# A nanobody against a Pseudomonas DUF1493 family protein

This site on a DUF1493 family protein from Pseudomonas mixes acidic side chains with greasy and aromatic ones. A binder has to cover the nonpolar surface without leaving the neighboring carboxylates stripped of water and short of partners.

Target sequence: MSLKTAINLDLGCDGADAEQLMQELEELFVIDFIDYDAYRYFQPEGYDVFLKRRAKGRGDKIPLTIGMLYQAIKAKRWDTQELESL

Starting nanobody: QVQLVESGGGLVRPGGSLRLSCAASGSISSFNGVGWYRQAPGKQRELVARITRSGNINYADSVKGRFTISRDNAKNAVYLQMNSLKPEDTAVYYCNAKSWRGLKDDYWGQGTQVTVSS

Co-folded model of the target and the binder:
Amino acid sequence: MSLKTAINLDLGCDGADAEQLMQELEELFVIDFIDYDAYRYFQPEGYDVFLKRRAKGRGDKIPLTIGMLYQAIKAKRWDTQELESL
Amino acid sequence: QVQLVESGGGLVRPGGSLRLSCAASGSISSFNGVGWYRQAPGKQRELVARITRSGNINYADSVKGRFTISRDNAKNAVYLQMNSLKPEDTAVYYCNAKSWRGLKDDYWGQGTQVTVSS
């Protein structure tokens, strides 16, 4: 597993998994997630996976990488522009 | 729907103190992180302090040692004790609560003005 591994695209983390993960990261590291937008990386809860597969929605999402998580933990802040340019 | 109402702002001289309160009109128990942001004229809104359900805290560097955030779950309230106030602390202070469920609801108060001036 590398800093370039995308939890959403490479490891199959879905929106519900991500909600649990991000809540735990906020609790543990007190990361300011005010700028975080899950729709950039995941489909909303209740989204029809069948429609997503037909539209090939996975390719439309931005990778949420391990490196992004690591940097957000270090900075204690999610800055979408900075993290997505890594 | 949760409504957040700030109070305790006002005018104070440099070196003075203020205590801000944020009262929630609904259940705040589903929110993990709650806290305070501020916005000065012509500037972007910035973090001041956040506190988690278990009491872990993140302060902006500019306020460390001077401000103290606390959370009273029984009263559905968040407080910000601001000591050693400086003119640079002049801003509208906003209470925020973030939900991680579903639609990522952020709840904001209307803001309370803090002015630090001679």

Both chains are numbered sequentially, without an antibody numbering scheme, and residues are the binder's unless marked as the target's. Every structure and outcome here comes from computation rather than experiment. Each candidate is built on, and compared with, the best design so far, called the template.

## CDR3 and CDR2 at the edges of the site

Does D106S, at a CDR3 aspartate that only grazes target I34, reduce affinity?

Result: No, predicted affinity increases, and this candidate becomes the template. Serine grazes I34 too, so contacts do not explain the gain. Shedding a negative charge near an acidic target may help.

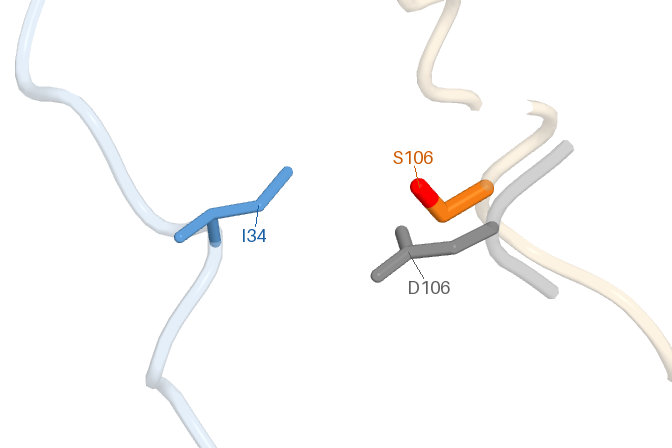
D106S near target I34, with the old side chain gray, the new one orange and target residues blue. Throughout, dashed lines are the polar contacts of just the one model drawn; some don't hold up in repeat predictions, and the text doesn't count them.

In CDR2, N56 hydrogen-bonds to the backbone of target E27, while N58 bonds to the backbone of target V30 and rests against that residue. Would N56T/N58Y be an upgrade?

Result: No, a predicted downgrade. Y58 reaches target E26, but the binder shifts and both backbone bonds disappear. New bonds elsewhere apparently fail to make up for the disturbed CDR2 fit, and neither mutation can be blamed alone.

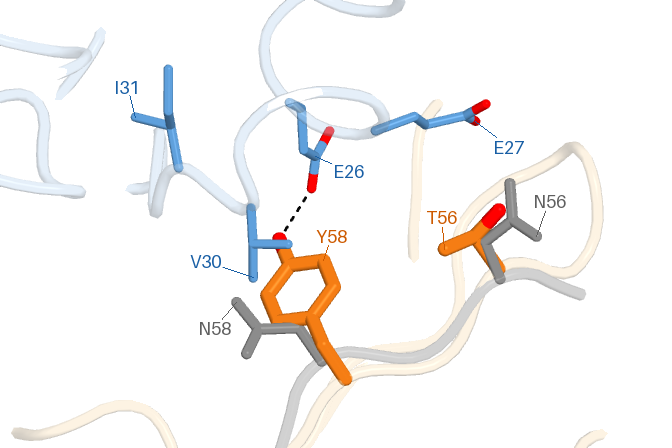
N56T/N58Y with target E26, E27, V30 and I31, the old binder laid onto the new pose.

Which way does affinity move with L103G, at a CDR3 leucine with no lasting target contact?

Result: It stays put in the prediction. Glycine makes no lasting contact either, suggesting that this side chain contributes little in this template.

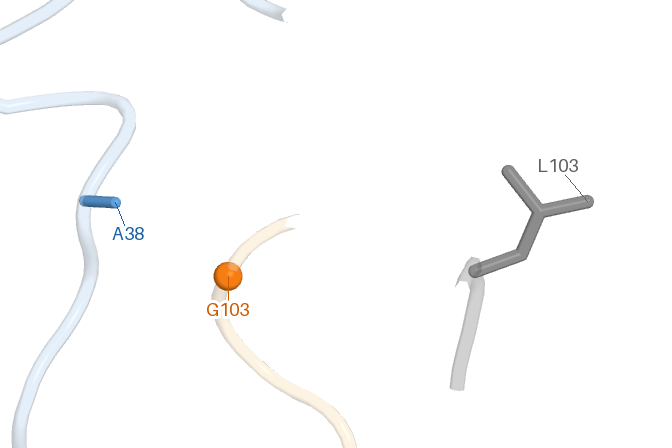
L103G near target A38, the old binder laid onto the new pose.

## Around target I34 and E27

N96, at the start of CDR3, brushes target I34. Does N96Y reduce affinity?

Result: Yes, predicted affinity falls sharply. Tyrosine presses against I34, but N58 loses its bond to the target V30 backbone. The position may have exacting needs that extra contact cannot satisfy.

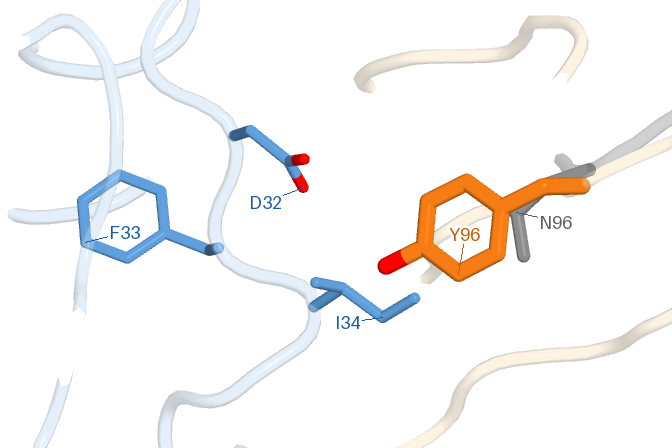
N96Y with target D32, F33 and I34.

T52 and S54 both hydrogen-bond to target E27, and T52 also lies against it and target V30. Would T52S/S54T improve binding?

Result: No, the model marks it down. The E27 bonds survive, but S52 no longer reaches V30, and T54 presses on E27. The lost methyl group or the added one could be responsible.

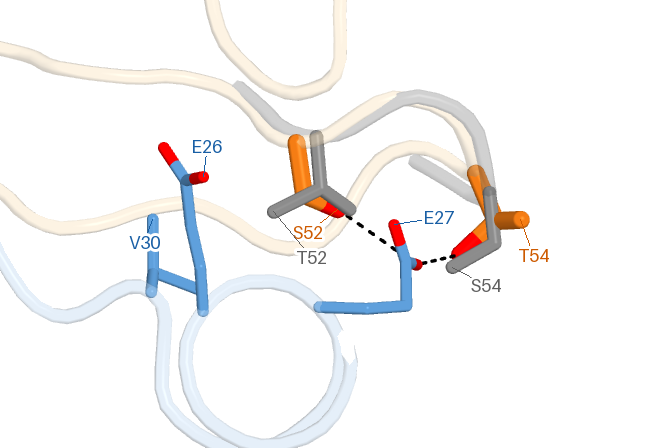
T52S/S54T with target E26, E27 and V30.

Where does affinity go with G33Y, at a CDR1 glycine just touching target E26?

Result: Steeply downward in the prediction, with no reliable binding pose. There is probably no room for a ring here.

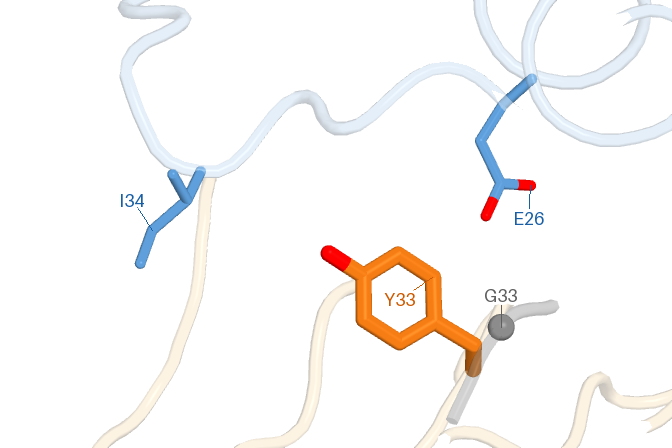
G33Y with target E26 and I34.

Does N96D, changing the asparagine that skims target I34, weaken binding?

Result: Yes, predicted binding is far weaker, and the model cannot place the binder with confidence. Aspartate nearly matches asparagine in shape, so with the tyrosine result this suggests a need for something both compact and uncharged.

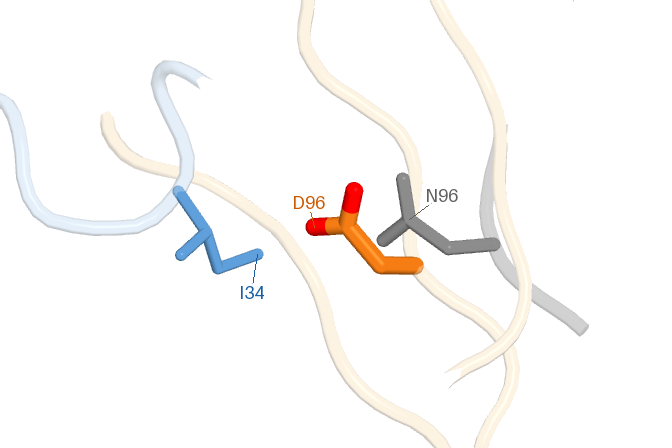
N96D near target I34.

## CDR2 along the end of the target helix

Suppose N56K replaces the asparagine bonded to the target E27 backbone. Is that an upgrade?

Result: No, more of a wash in the model. Lysine bonds to the backbone of target L28 and leans on target V30, apparently an even trade. It forms no salt bridge.

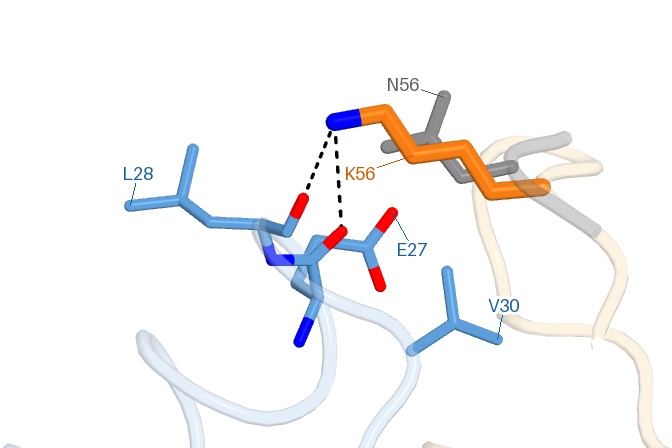
N56K with target E27, L28 and V30.

S54 hydrogen-bonds to target E27 through both backbone and side chain. Which direction does S54D move affinity?

Result: Downward, by prediction. The backbone bond remains, but a carboxylate now sits beside that of E27, and the two probably repel.

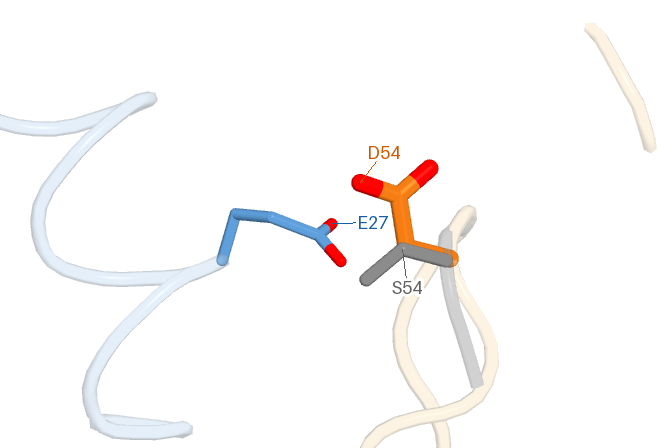
S54D beside target E27.

Does S54A, removing the hydroxyl that bonds to target E27, cost affinity?

Result: No, predicted affinity seems steady. The backbone bond holds and N56 picks up a hydrogen bond to E27, which may compensate. Staying small and uncharged seems to matter more than the hydroxyl.

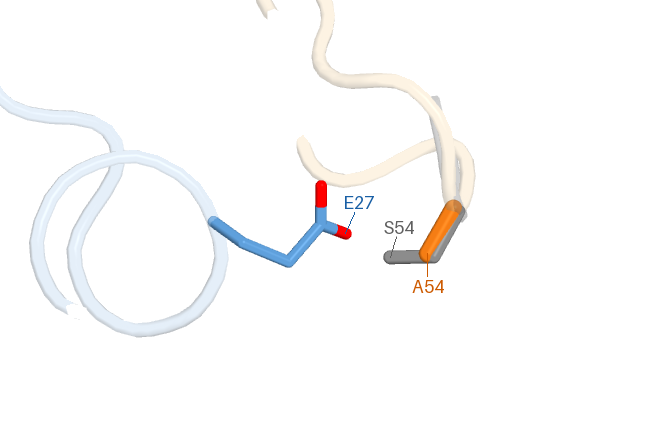
S54A beside target E27.

## Facing target E19, Q23 and E26

N32 in CDR1 rests on target Q23. Would N32T be a step up?

Result: No, a step down in predicted binding. Threonine keeps the Q23 contact and adds a hydrogen bond to target E26, so the contacts leave the loss unexplained. Its branched side chain may suit the loop less well.

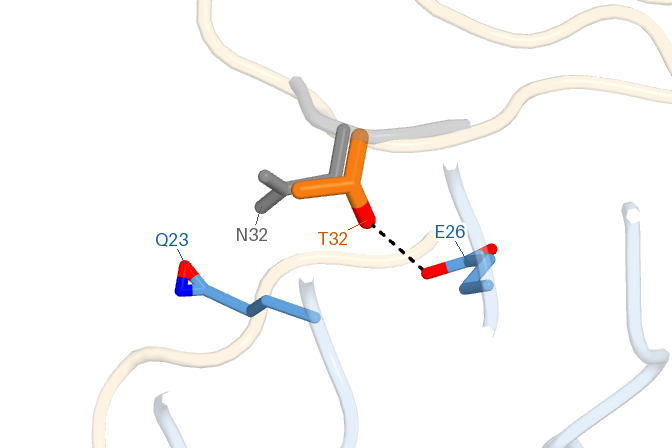
N32T with target Q23 and E26.

How does affinity respond to R101K, at a CDR3 arginine that brushes target E19 and Q23?

Result: Computed affinity holds level. Lysine keeps the charge but has no steady contact, so those light touches probably count for little.

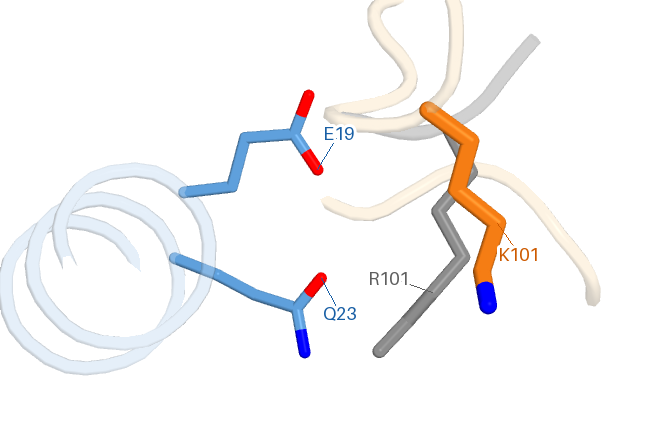
R101K near target E19 and Q23.

R50 forms a salt bridge with target E26, and N56 bonds to the target E27 backbone. Does R50Y/N56R lower affinity?

Result: No, it is predicted to stay about the same. Y50 hydrogen-bonds to E26 and lies against it, while R56 meets target V30 and the L28 backbone. L103 also settles on target A38 and Y39. The salt bridge looks replaceable, at least in this combination.

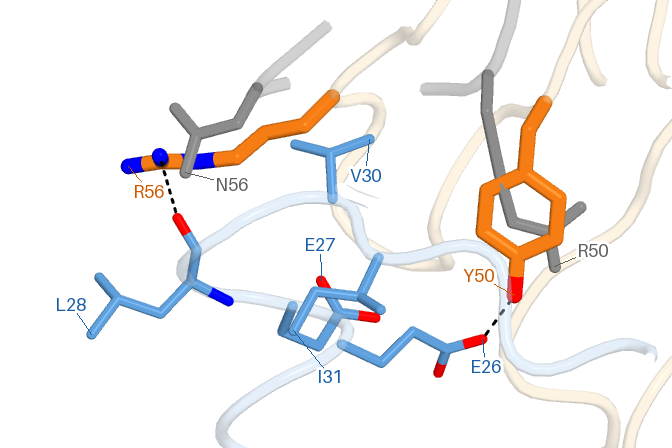
R50Y/N56R with target E26, E27, L28, V30 and I31.

## Target F33 and the surrounding loops

I57 in CDR2 grazes target V30, and K98 in CDR3 lies against target F33. Would I57V/K98L be an upgrade?

Result: Yes, a predicted upgrade, and both mutations enter the template. The new residues keep those contacts, while the G33 backbone bonds to target E26, R50 meets target D32 and L103 meets target Y39. Removing a charge beside the F33 ring may help, but neither mutation is isolated.

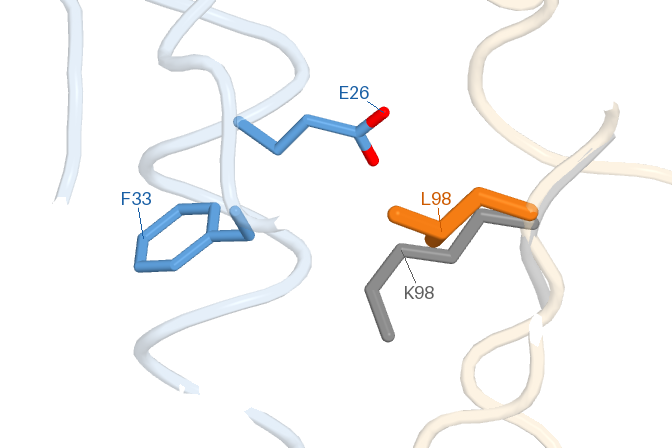
K98L with target E26 and F33.

Which way does affinity go with L98N, replacing the leucine now on target F33?

Result: Neither way, in the model. Asparagine trades F33 for a hydrogen bond to target E26, and K104 loses its bonds to the backbone of target F33 and I34. Position 98 apparently need not be greasy.

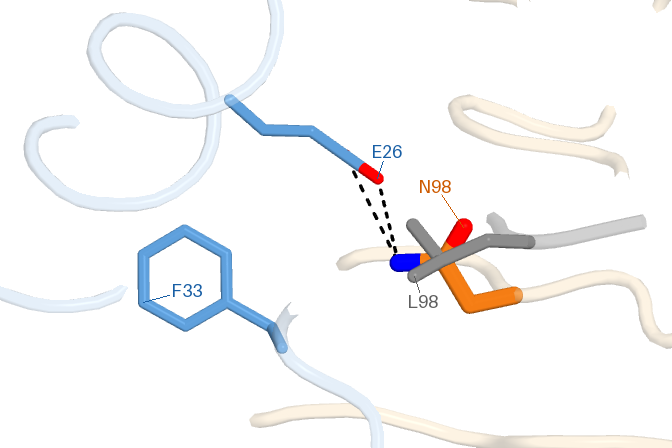
L98N with target E26 and F33.

N58 bonds to the target V30 backbone and contacts target V30 and K76, while G102 skims target E19 and Y47. Does N58D/G102L reduce affinity?

Result: No, predicted affinity seems unchanged. D58 keeps the packing without the bond, and the L102 backbone bonds to E19. Loss and gain may cancel.

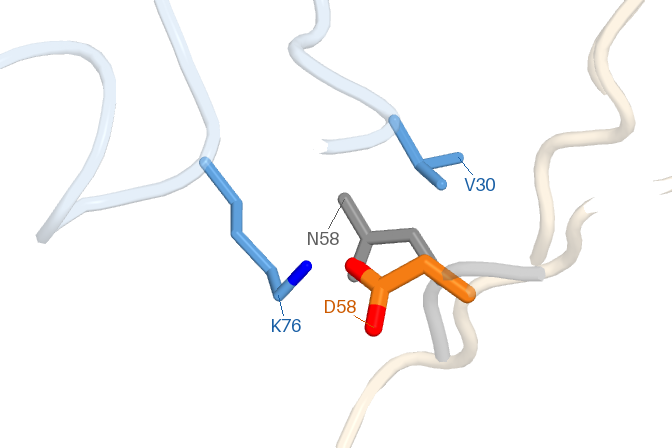
N58D with target V30 and K76.

K104 bonds to the backbone of target F33 and I34 and rests on target Y36. Would K104R be an improvement?

Result: No, a computed draw. Arginine stays against Y36 and bonds to its backbone instead, so either long, basic side chain seems to serve.

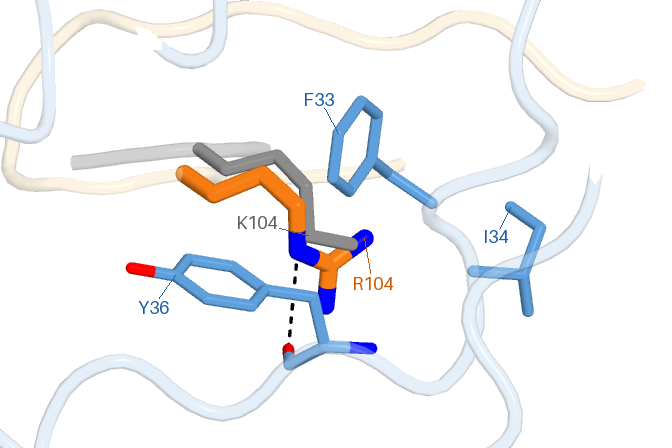
K104R with target F33, I34 and Y36.

Where does F31L, at a CDR1 phenylalanine with no steady target contact, take affinity?

Result: Upward in the prediction, and it joins the template. Leucine has no steady contact either. W100 gains packing on target E26, while the R50 salt bridge and the N58 bond to target V30 disappear. The benefit is probably indirect, perhaps through the shape of CDR1.

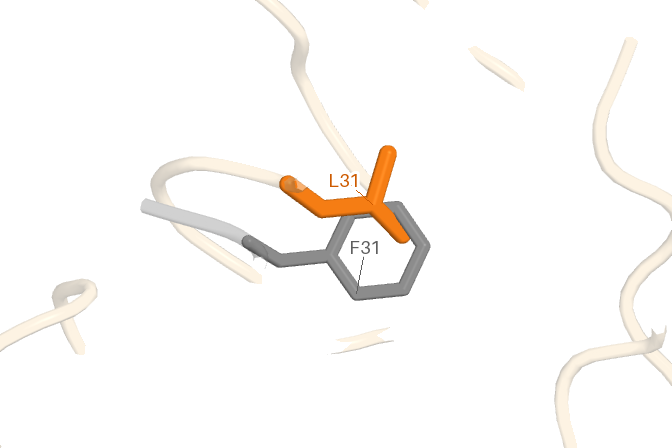
F31L, with no target residue close enough to be drawn.

## The interface as a whole

The best design carries F31L/I57V/K98L/D106S. It is predicted to bind far better than the starting nanobody, although its modelled interface is only moderately confident.

Final sequence: QVQLVESGGGLVRPGGSLRLSCAASGSISSLNGVGWYRQAPGKQRELVARITRSGNVNYADSVKGRFTISRDNAKNAVYLQMNSLKPEDTAVYYCNALSWRGLKDSYWGQGTQVTVSS

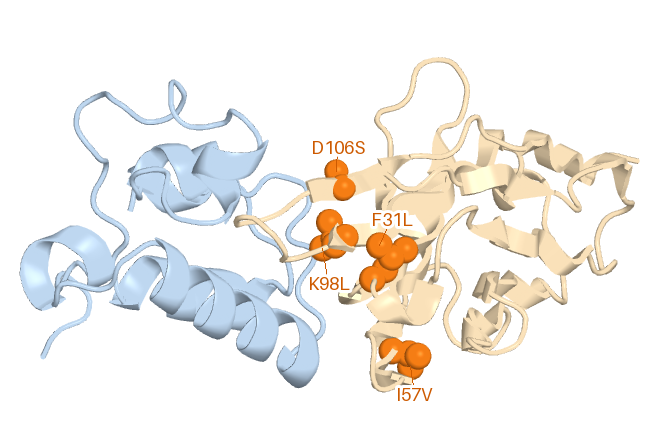
The final complex, with the target pale blue, the binder pale orange and the changed side chains as orange spheres.

What does this target want? In the final model, W100 lies against target M22, Q23, F33 and Y36 and hydrogen-bonds to target E26. Y37 bonds to target D32 and joins W108 against target I34. None of these aromatics is varied, so their importance is inferred from contacts. T52, S54 and N56 supply hydrogen bonds around target E27, K104 grips the target backbone at F33, I34 and Y36, and L103 now covers target A38 and Y39.

The predictions favor glycine at 33, asparagine at 32 and 96, a small uncharged residue at 54 and a long basic one at 104. They also favor leucine at 31, serine at 106, and valine at 57 paired with leucine or asparagine at 98. They disfavor rings at 33 and 96, aspartate at 54 and 96, and the paired changes N56T/N58Y and T52S/S54T. Although the site is acidic, they favor no added positive charge among the mutations tried, and an extra hydrogen bond alone does not assure better predicted binding.